# Side-chain replacements in an antibody Fv designed against NrdH-redoxin

The target was NrdH-redoxin from Desulfosporosinus.

Target sequence: MKHEVIMYTLPLCPYCARAKRFLSSKGILFTEKNILFPGHFKEMRKVTDQIGVPITVVGERILTRFSSAEYEEVFQSK

Starting Fv, numbered sequentially along each chain: VH: EVKLVESGGDLVKPGGSLKLSCAASGFKFSEYVLSWVRQTPDKRLEWVATIFELGDSTYYPDSVKGRFTISRDNAKNTLYLQIDSLKSEDTAIYFCARTENSPTPDYWGQGTSVTVSS VL: DIVMTQSPATLSVTPGDRVSLSCRASQTIYFLLHWYQQKSHESPRLLIKFASYRVSGIPSRFSGSGSGSDFTLSINSVEPEDVGVYYCQNFVSLDQTFGGGTKLEIK

A model of the two together, with the target as the first chain:
């Protein structure tokens, strides 16, 4: 089964734009949660003690920055 | 260890040109957004350019737009700033800076000094 | 453009004092603010990100608070090594606007 993908973002965030482009280019659906909304920021804080964006959650993996190598590894189908 | 080392600062006359360099090591250069920030003699900090990791997007404040050109060579792990039509207000220490997962610079080089004097 | 105003311009203190440095934005920047420290002959160093989150390795005597347009950097017991200039910066957009700085010095 595939896991739900959640990405915590800010507007005008360069790394967020790259991460979204990566997932879109591979046809991977994800839920974007803008952390300017207090509920989304609070949710992100429950998932990780890292502060920054993008943060991408997929299954038990938490990706705390955009790295194309790390995203390729995580989002490979098996 | 992250290192950013600026060079190419000099004394120049108004209307002149300079090309600044920033040599990077200790991180995957091609994965980072990079910026130039300058510190004027009165100790004010001013952002002057940003370049995305692929070099496909660049941004400048209005005060330098058209005169400053940021570029990068990911094969050489080097960031550049071409400064044309220099004015006295461009006198500053120029730092290159790396942006991590925050949208602002969080690691800075030591700077290179540019003086514009007639 | 967003103007960042810091006060006071200079703060002279005795070691052990608790101090507060003010940063005010001309419009709301939510919590999108960083604090930097620049010691003499050094480049700026990031202290606090997102208004209140201390960067790893920064002493616990530093803390940040505030949101919207009013922000404070606090040092709860100043040490001689804290001498330097402190800058705030908004990051609501790619226009990375800095405050004018507050110089912290020892009497």
């Amino acid at each position: 089964m595939k896991h739900e993908v959640i990405m915590y973002t800010l507007p005008l965030c360069p790394y967020c734009a790259r991460a979204k482009r990566f997932l879109s280019s591979k046809g991977i659906l994800f839920t974007e949660k803008n952390i300017l909304f207090p509920g989304h920021f609070k949710e992100m804080r429950k998932v990780t003690d890292q502060i920054g964006v993008p943060i991408t959650v997929v299954g038990e993996r938490i990706l705390t920055r955009f790295s194309s190598a790390e995203y390729e590894e995580v989002f490979q189908s098996k | 260890e992250v290192k950013l080392v600026e060079s190419g600062g000099d004394l120049v006359k108004p209307g002149g040109s300079l090309k600044l360099s920033c040599a990077a090591s200790g991180f995957k250069f091609s994965e980072y957004v990079l910026s130039w920030v300058r510190q004027t003699p009165d100790k004010r900090l001013e952002w002057v350019a940003t370049i995305f990791e692929l070099g496909d997007s660049t941004y400048y404040p209005d005060s330098v737009k058209g005169r400053f050109t940021i570029s990068r060579d990911n094969a050489k792990n080097t960031l550049y700033l071409q400064i044309d039509s220099l004015k006295s207000e461009d006198t500053a220490i120029y730092f290159c800076a790396r942006t991590e997962n925050s949208p602002t610079p969080d690691y800075w080089g030591q700077g290179t000094s540019v003086t514009v004097s007639s | 453009d967003i103007v960042m105003t810091q006060s006071p311009a200079t703060l002279s203190v005795t070691p052990g004092d608790r101090v507060s440095l003010s940063c005010r934005a001309s419009q709301t920047i939510y919590f999108l603010l960083h604090w930097y420290q620049q010691k003499s002959h050094e480049s700026p160093r990031l202290l606090i990100k997102f208004a209140s989150y201390r960067v790893s390795g920064i002493p616990s005597r530093f803390s940040g608070s505030g949101s919207g347009s009013d922000f404070t950097l606090s040092i709860n017991s100043v040490e001689p090594e804290d001498v330097g200039v402190y800058y705030c910066q908004n990051f609501v957009s790619l226009d990375q606007t800095f405050g004018g700085g507050t110089k912290l010095e020892i009497k």

All structures and binding effects described here came from computation rather than measurement.

## Step 1. Heavy-chain E53→D and light-chain V92→F

Heavy-chain E53, in CDR-H2, packed against target R18 and formed a salt bridge with it, while light-chain V92, in CDR-L3, only grazed target L12. In the variant carrying E53→D and V92→F, the predicted interaction with the target was strengthened, and this design became the current lead.

The shorter D53 hydrogen-bonded to the side chain and backbone of target S68, and F92 lightly touched target P11 and L12. Heavy-chain F52, L54 and Y59 gained packing on target Y15, S68 and P14, respectively, although some contacts elsewhere were lost. A better-seated CDR-H2 may explain the gain, but neither replacement could be credited alone.

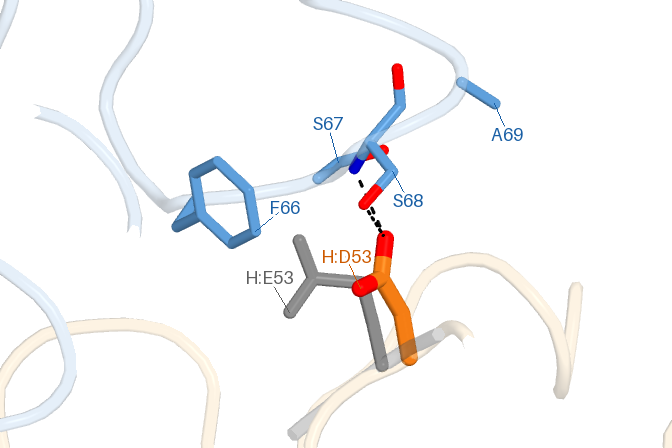
Heavy-chain E53→D near target F66, S67, S68 and A69, with the old binder laid onto the new pose (old side chain gray, new side chain orange, target residues blue). Only one of the repeated predictions is pictured each time, with dashes for its possible hydrogen bonds; only those that persist from model to model count as bonds in the text.

## Step 2. Heavy-chain V33→F

Heavy-chain V33, in CDR-H1, packed against target Y15. According to the prediction, V33→F left the binder holding the target more tightly, and the replacement was carried forward.

F33 kept the contact with Y15 and also reached target R18. Its ring probably covered surface that valine was too small to reach, since a flat aromatic group can lie against both tyrosine and arginine.

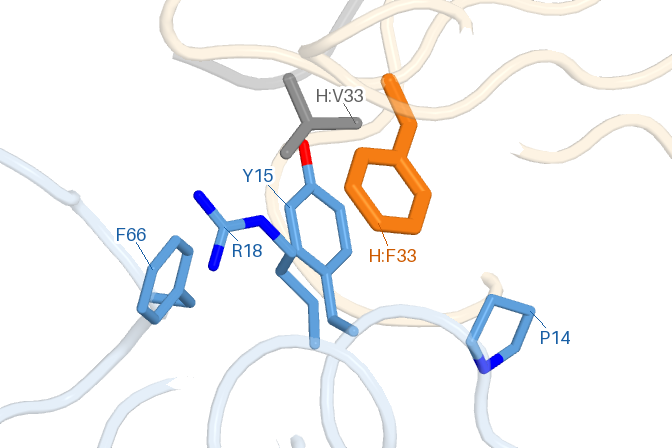
Heavy-chain V33→F with target P14, Y15, R18 and F66.

## Step 3. Heavy-chain E100→R and light-chain L94→P

Heavy-chain E100, in CDR-H3, packed on target R65 and formed a salt bridge with it. Light-chain L94, in CDR-L3, packed on target L12. Set against the current lead, the E100→R/L94→P variant was far inferior in predicted binding and was discarded.

R100 still lay against R65, now placing like charges together, and P94 made no stable contact with the target. Charge repulsion and lost hydrophobic packing were both plausible causes, and the step did not separate them.

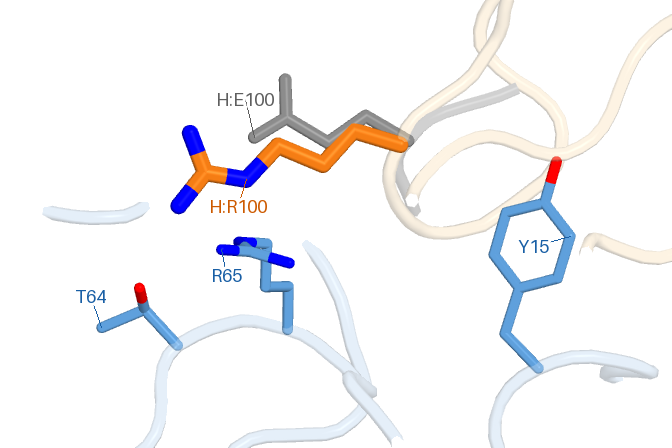
Heavy-chain E100→R with target Y15, T64 and R65.

## Step 4. Light-chain F31→I

Light-chain F31, in CDR-L1, packed on target L36 and F41. The computed effect of F31→I on binding was strongly negative, so F31 was retained.

I31 kept F41 but lost L36, and heavy-chain packing on target P14, Y15 and R65 also decreased. Although hydrophobic, the short, β-branched isoleucine apparently could not span this patch.

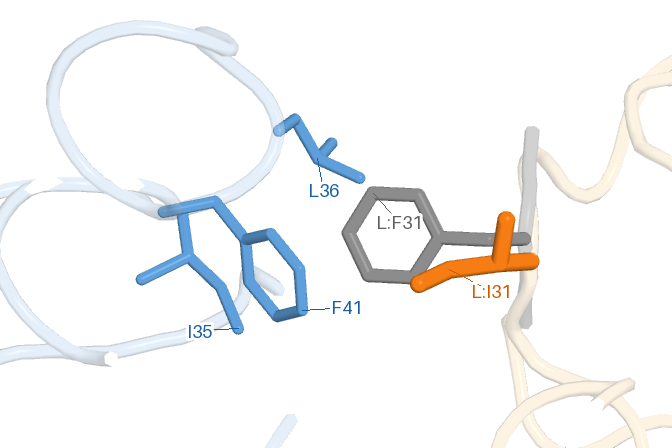
Light-chain F31→I with target I35, L36 and F41.

## Step 5. Heavy-chain Y32→P

Heavy-chain Y32, in CDR-H1, lay against target R65. In the Y32→P variant, the modelled interaction was greatly weakened, and the current lead stood.

P32 had no lasting target contact, and the binder shifted. Heavy-chain F33 moved off target Y15 and onto C13, while heavy-chain F52 and Y59 left target P14. Besides removing a ring from R65, proline may have distorted the loop that positioned F33.

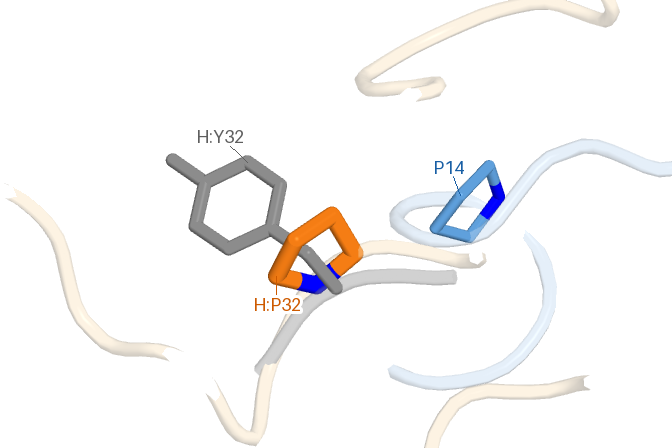
Heavy-chain Y32→P near target P14, with the old binder laid onto the new pose.

## Step 6. Heavy-chain D53→T and light-chain F50→N

In the current lead, heavy-chain D53 by now formed a salt bridge with target R18. Light-chain F50, in CDR-L2, packed on target L10, I51 and G52. Together, D53→T and F50→N were expected to leave the binder binding much less tightly, and neither was kept.

The variant could not be placed reliably on the target, so its contacts were unknown. Removing the charge opposite R18, putting a small amide on a nonpolar patch, or both could have been responsible.

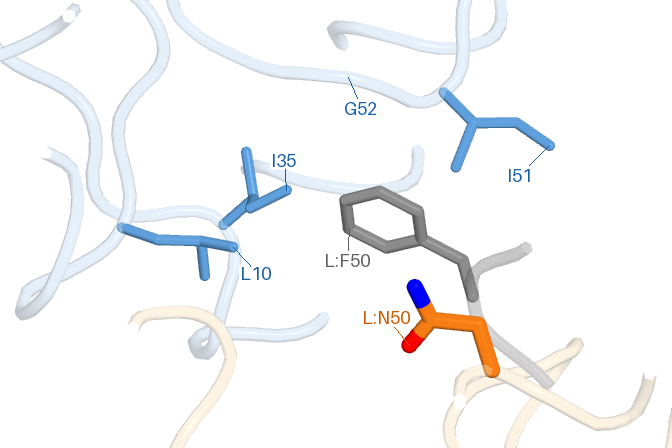
Light-chain F50→N with target L10, I35, I51 and G52.

## Step 7. Heavy-chain F33→R

Heavy-chain F33 rested on target Y15 and R18. Compared with the current lead, the F33→R variant showed far inferior predicted binding and was set aside.

No dependable binding pose emerged. Arginine would have brought a positive charge close to R18 while removing the aromatic ring, which probably made it a poor match for this site.

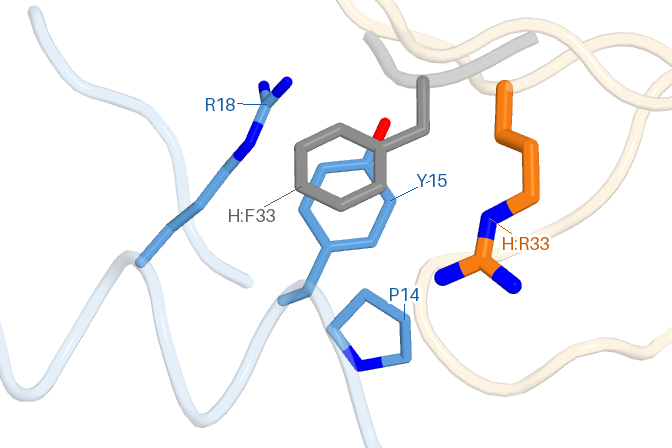
Heavy-chain F33→R with target P14, Y15 and R18.

## Step 8. Light-chain F31→M

Light-chain F31 spanned target L36 and F41. The predicted effect of F31→M on binding was roughly neutral, and the current lead kept phenylalanine.

M31 packed on both residues. Taken with the isoleucine result, this suggested that the position needed hydrophobic reach more than an aromatic ring, and that the long, flexible methionine supplied it.

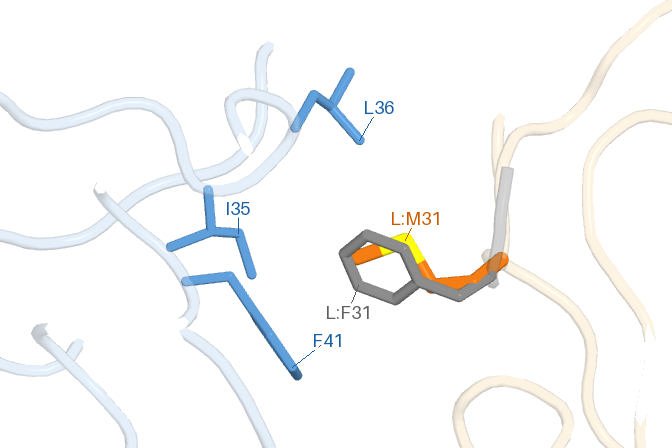
Light-chain F31→M with target I35, L36 and F41.

## Step 9. Heavy-chain S102→G

Heavy-chain S102, in CDR-H3, made a backbone-to-backbone hydrogen bond with target V53. In the S102→G variant, the computed interaction was weakened, and the replacement was dropped.

G102 preserved that bond, and heavy-chain N101 gained contacts with target V53 and P54. However, light-chain L32, K49 and F50 lost contacts with target L36, I51 and L10, respectively. Glycine may have loosened the loop and altered how the light chain sat, although the local contacts did not explain the loss.

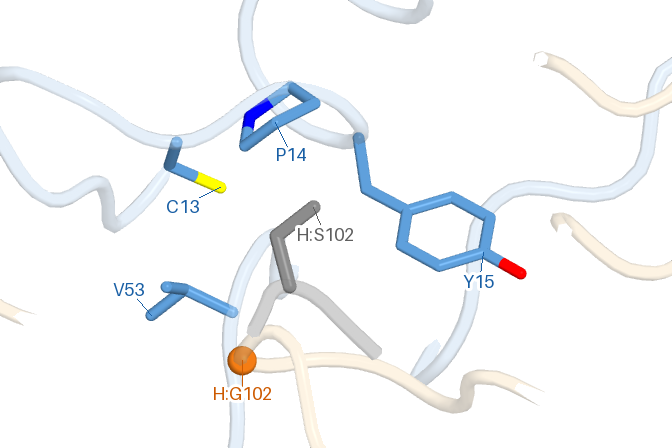
Heavy-chain S102→G with target C13, P14, Y15 and V53.

## Step 10. Heavy-chain N101→R

Heavy-chain N101, in CDR-H3, packed on target G52 and hydrogen-bonded to the backbone of target T64. N101→R was predicted to leave the binder gripping the target far less tightly and was not adopted.

R101 kept both contacts and added packing on target Y15, V53 and R65, but its charge lay close to that of R65. Heavy-chain T99 and E100 lost packing on Y15 and R65, respectively. Repulsion and crowding probably outweighed the larger contact surface.

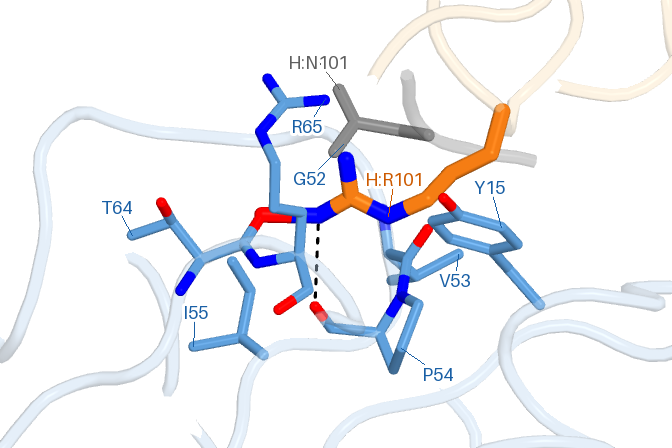
Heavy-chain N101→R with target Y15, G52, V53, T64 and R65.

## Step 11. Heavy-chain F33→M

The ring of heavy-chain F33 contacted both target Y15 and R18. Judged against the current lead, the F33→M variant was inferior in modelled binding, and phenylalanine stayed.

Like the original valine, M33 packed on Y15 without engaging R18, and CDR-H3 lost packing on target Y15, G52 and R65. Methionine had sufficed at light-chain position 31, but this site seemed to prefer a flat ring.

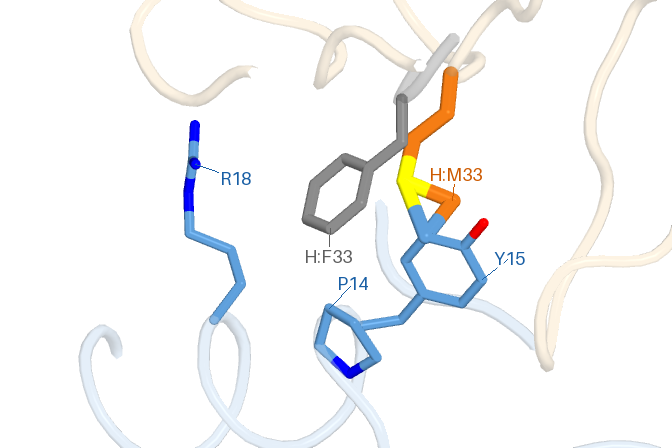
Heavy-chain F33→M with target P14, Y15 and R18.

## Step 12. Light-chain Y53→V

Light-chain Y53, in CDR-L2, packed on target F41 and I51. The effect of Y53→V on predicted binding was strongly negative, leaving the current lead unchanged.

V53 of the light chain still touched I51 but no longer reached F41, and light-chain L32 lost its packing on target L36. Valine was probably too short to cover this hydrophobic surface.

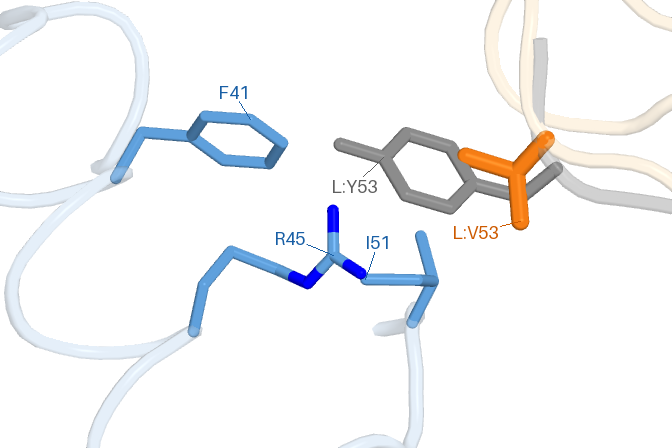
Light-chain Y53→V with target F41, R45 and I51.

## Step 13. Heavy-chain F33→W and E100→L

Heavy-chain F33 packed on target Y15 and R18, and heavy-chain E100 packed and paired with target R65. In the F33→W/E100→L variant, the predicted interaction was severely weakened, and both replacements were discarded.

The position of this variant on the target was too uncertain to assign contacts. Tryptophan may have been too bulky, and leucine could not form the salt bridge, but either change alone might have caused the decline.

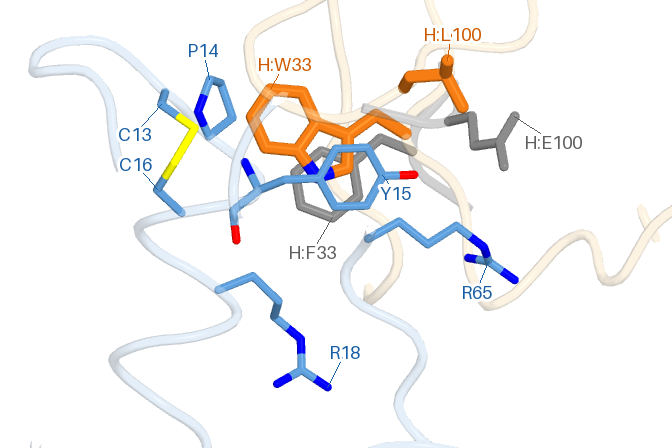
Heavy-chain F33→W and E100→L near target P14, Y15, R18 and R65, with the variant laid onto the earlier design's pose.

## Step 14. Heavy-chain D53→S and L54→F

Heavy-chain D53 formed a salt bridge with target R18, which the neighboring heavy-chain L54 only brushed. By computation, D53→S with L54→F left the binder binding much less tightly, so the current lead was retained.

S53 made only marginal contact with target Y15, and F54 engaged R18 no more closely than leucine had. Loss of the salt bridge was a likely contributor, consistent with step 6, although D53 was not replaced alone in either case.

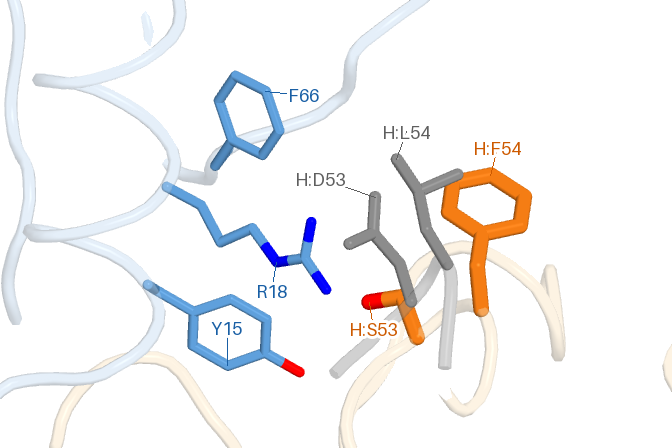
Heavy-chain D53→S and L54→F with target Y15, R18 and F66.

## Step 15. Heavy-chain S57→T and S102→N

Heavy-chain S57, in CDR-H2, lay in slight contact with target R21, and heavy-chain S102 was bonded backbone to backbone with target V53. Set against the current lead, the S57→T/S102→N variant was superior in predicted binding and replaced it.

T57 remained at the fringe of R21. N102 kept the backbone bond and added a side-chain hydrogen bond to the V53 backbone, while heavy-chain L54 and P103 gained packing on target R18 and P14, respectively. The longer reach of the amide may have helped, but its contribution was not isolated from that of T57.

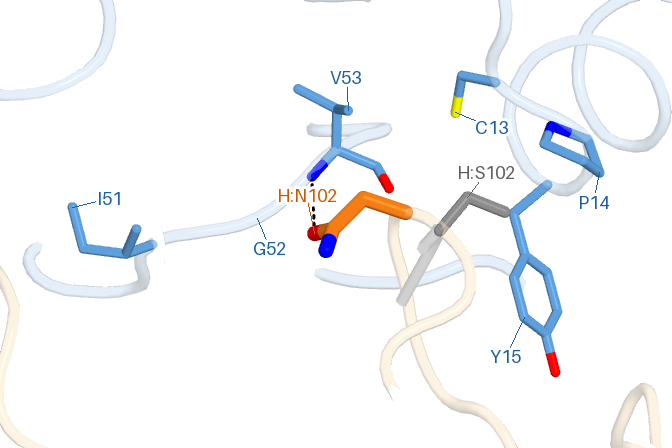
Heavy-chain S102→N with target P14, Y15, G52 and V53.

## Step 16. Heavy-chain P103→D

Heavy-chain P103, in CDR-H3, packed on target P14. The computed effect of P103→D on binding was positive, and the variant became the current lead.

D103 hardly touched P14 and formed no salt bridge with the target. Heavy-chain N101 gained a hydrogen bond to the target V53 backbone and packing on target R65, while heavy-chain N102 lost its backbone-to-backbone bond. The contacts of D103 did not explain the gain; removing proline may have let the loop settle more favorably.

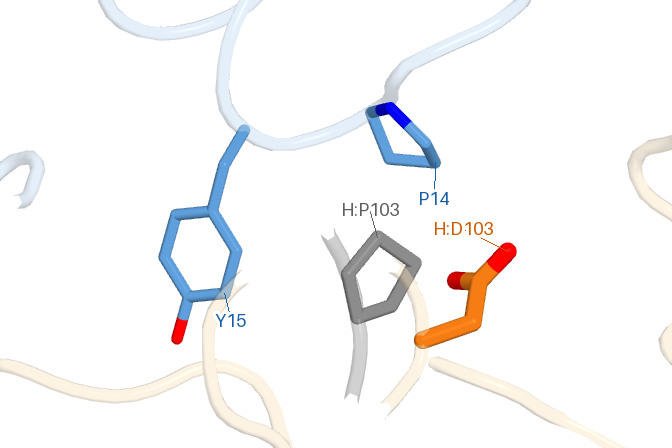
Heavy-chain P103→D with target P14 and Y15.

## The best design and the preferences of the target

The design from step 16 was the best overall, with a confidently modelled interface and far better predicted binding than the starting Fv. It carried heavy-chain V33→F, E53→D, S57→T, S102→N and P103→D, together with light-chain V92→F.

Final sequences: VH: EVKLVESGGDLVKPGGSLKLSCAASGFKFSEYFLSWVRQTPDKRLEWVATIFDLGDTTYYPDSVKGRFTISRDNAKNTLYLQIDSLKSEDTAIYFCARTENNDTPDYWGQGTSVTVSS VL: DIVMTQSPATLSVTPGDRVSLSCRASQTIYFLLHWYQQKSHESPRLLIKFASYRVSGIPSRFSGSGSGSDFTLSINSVEPEDVGVYYCQNFFSLDQTFGGGTKLEIK

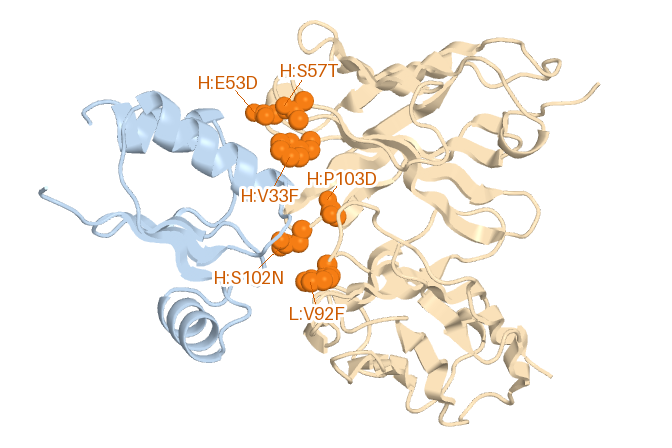
The final complex, with the target in pale blue, the binder in pale orange and side chains differing from the start as orange spheres.

Around target P14, Y15 and R18, the predictions favored phenylalanine at heavy-chain position 33 over valine, methionine or arginine, with heavy-chain F52 and Y59 also covering P14. They favored acidic partners for the target arginines: in the final model, heavy-chain D53 paired with R18, D56 with R21 and E100 with R65. That evidence was indirect, because D53 and E100 were changed only alongside other residues and D56 was untested. Heavy-chain Y32 was preferred to proline against R65, and neutral amides at heavy-chain positions 101 and 102 suited the target backbone at V53 and T64.

On the surface formed by target L10, L36, F41 and I51, the predictions favored long or aromatic side chains: phenylalanine or methionine at light-chain position 31, tyrosine at 53 and, less certainly, phenylalanine at 50. They disfavored short, branched residues on that surface, positive charge near target R18 or R65, and glycine at heavy-chain position 102.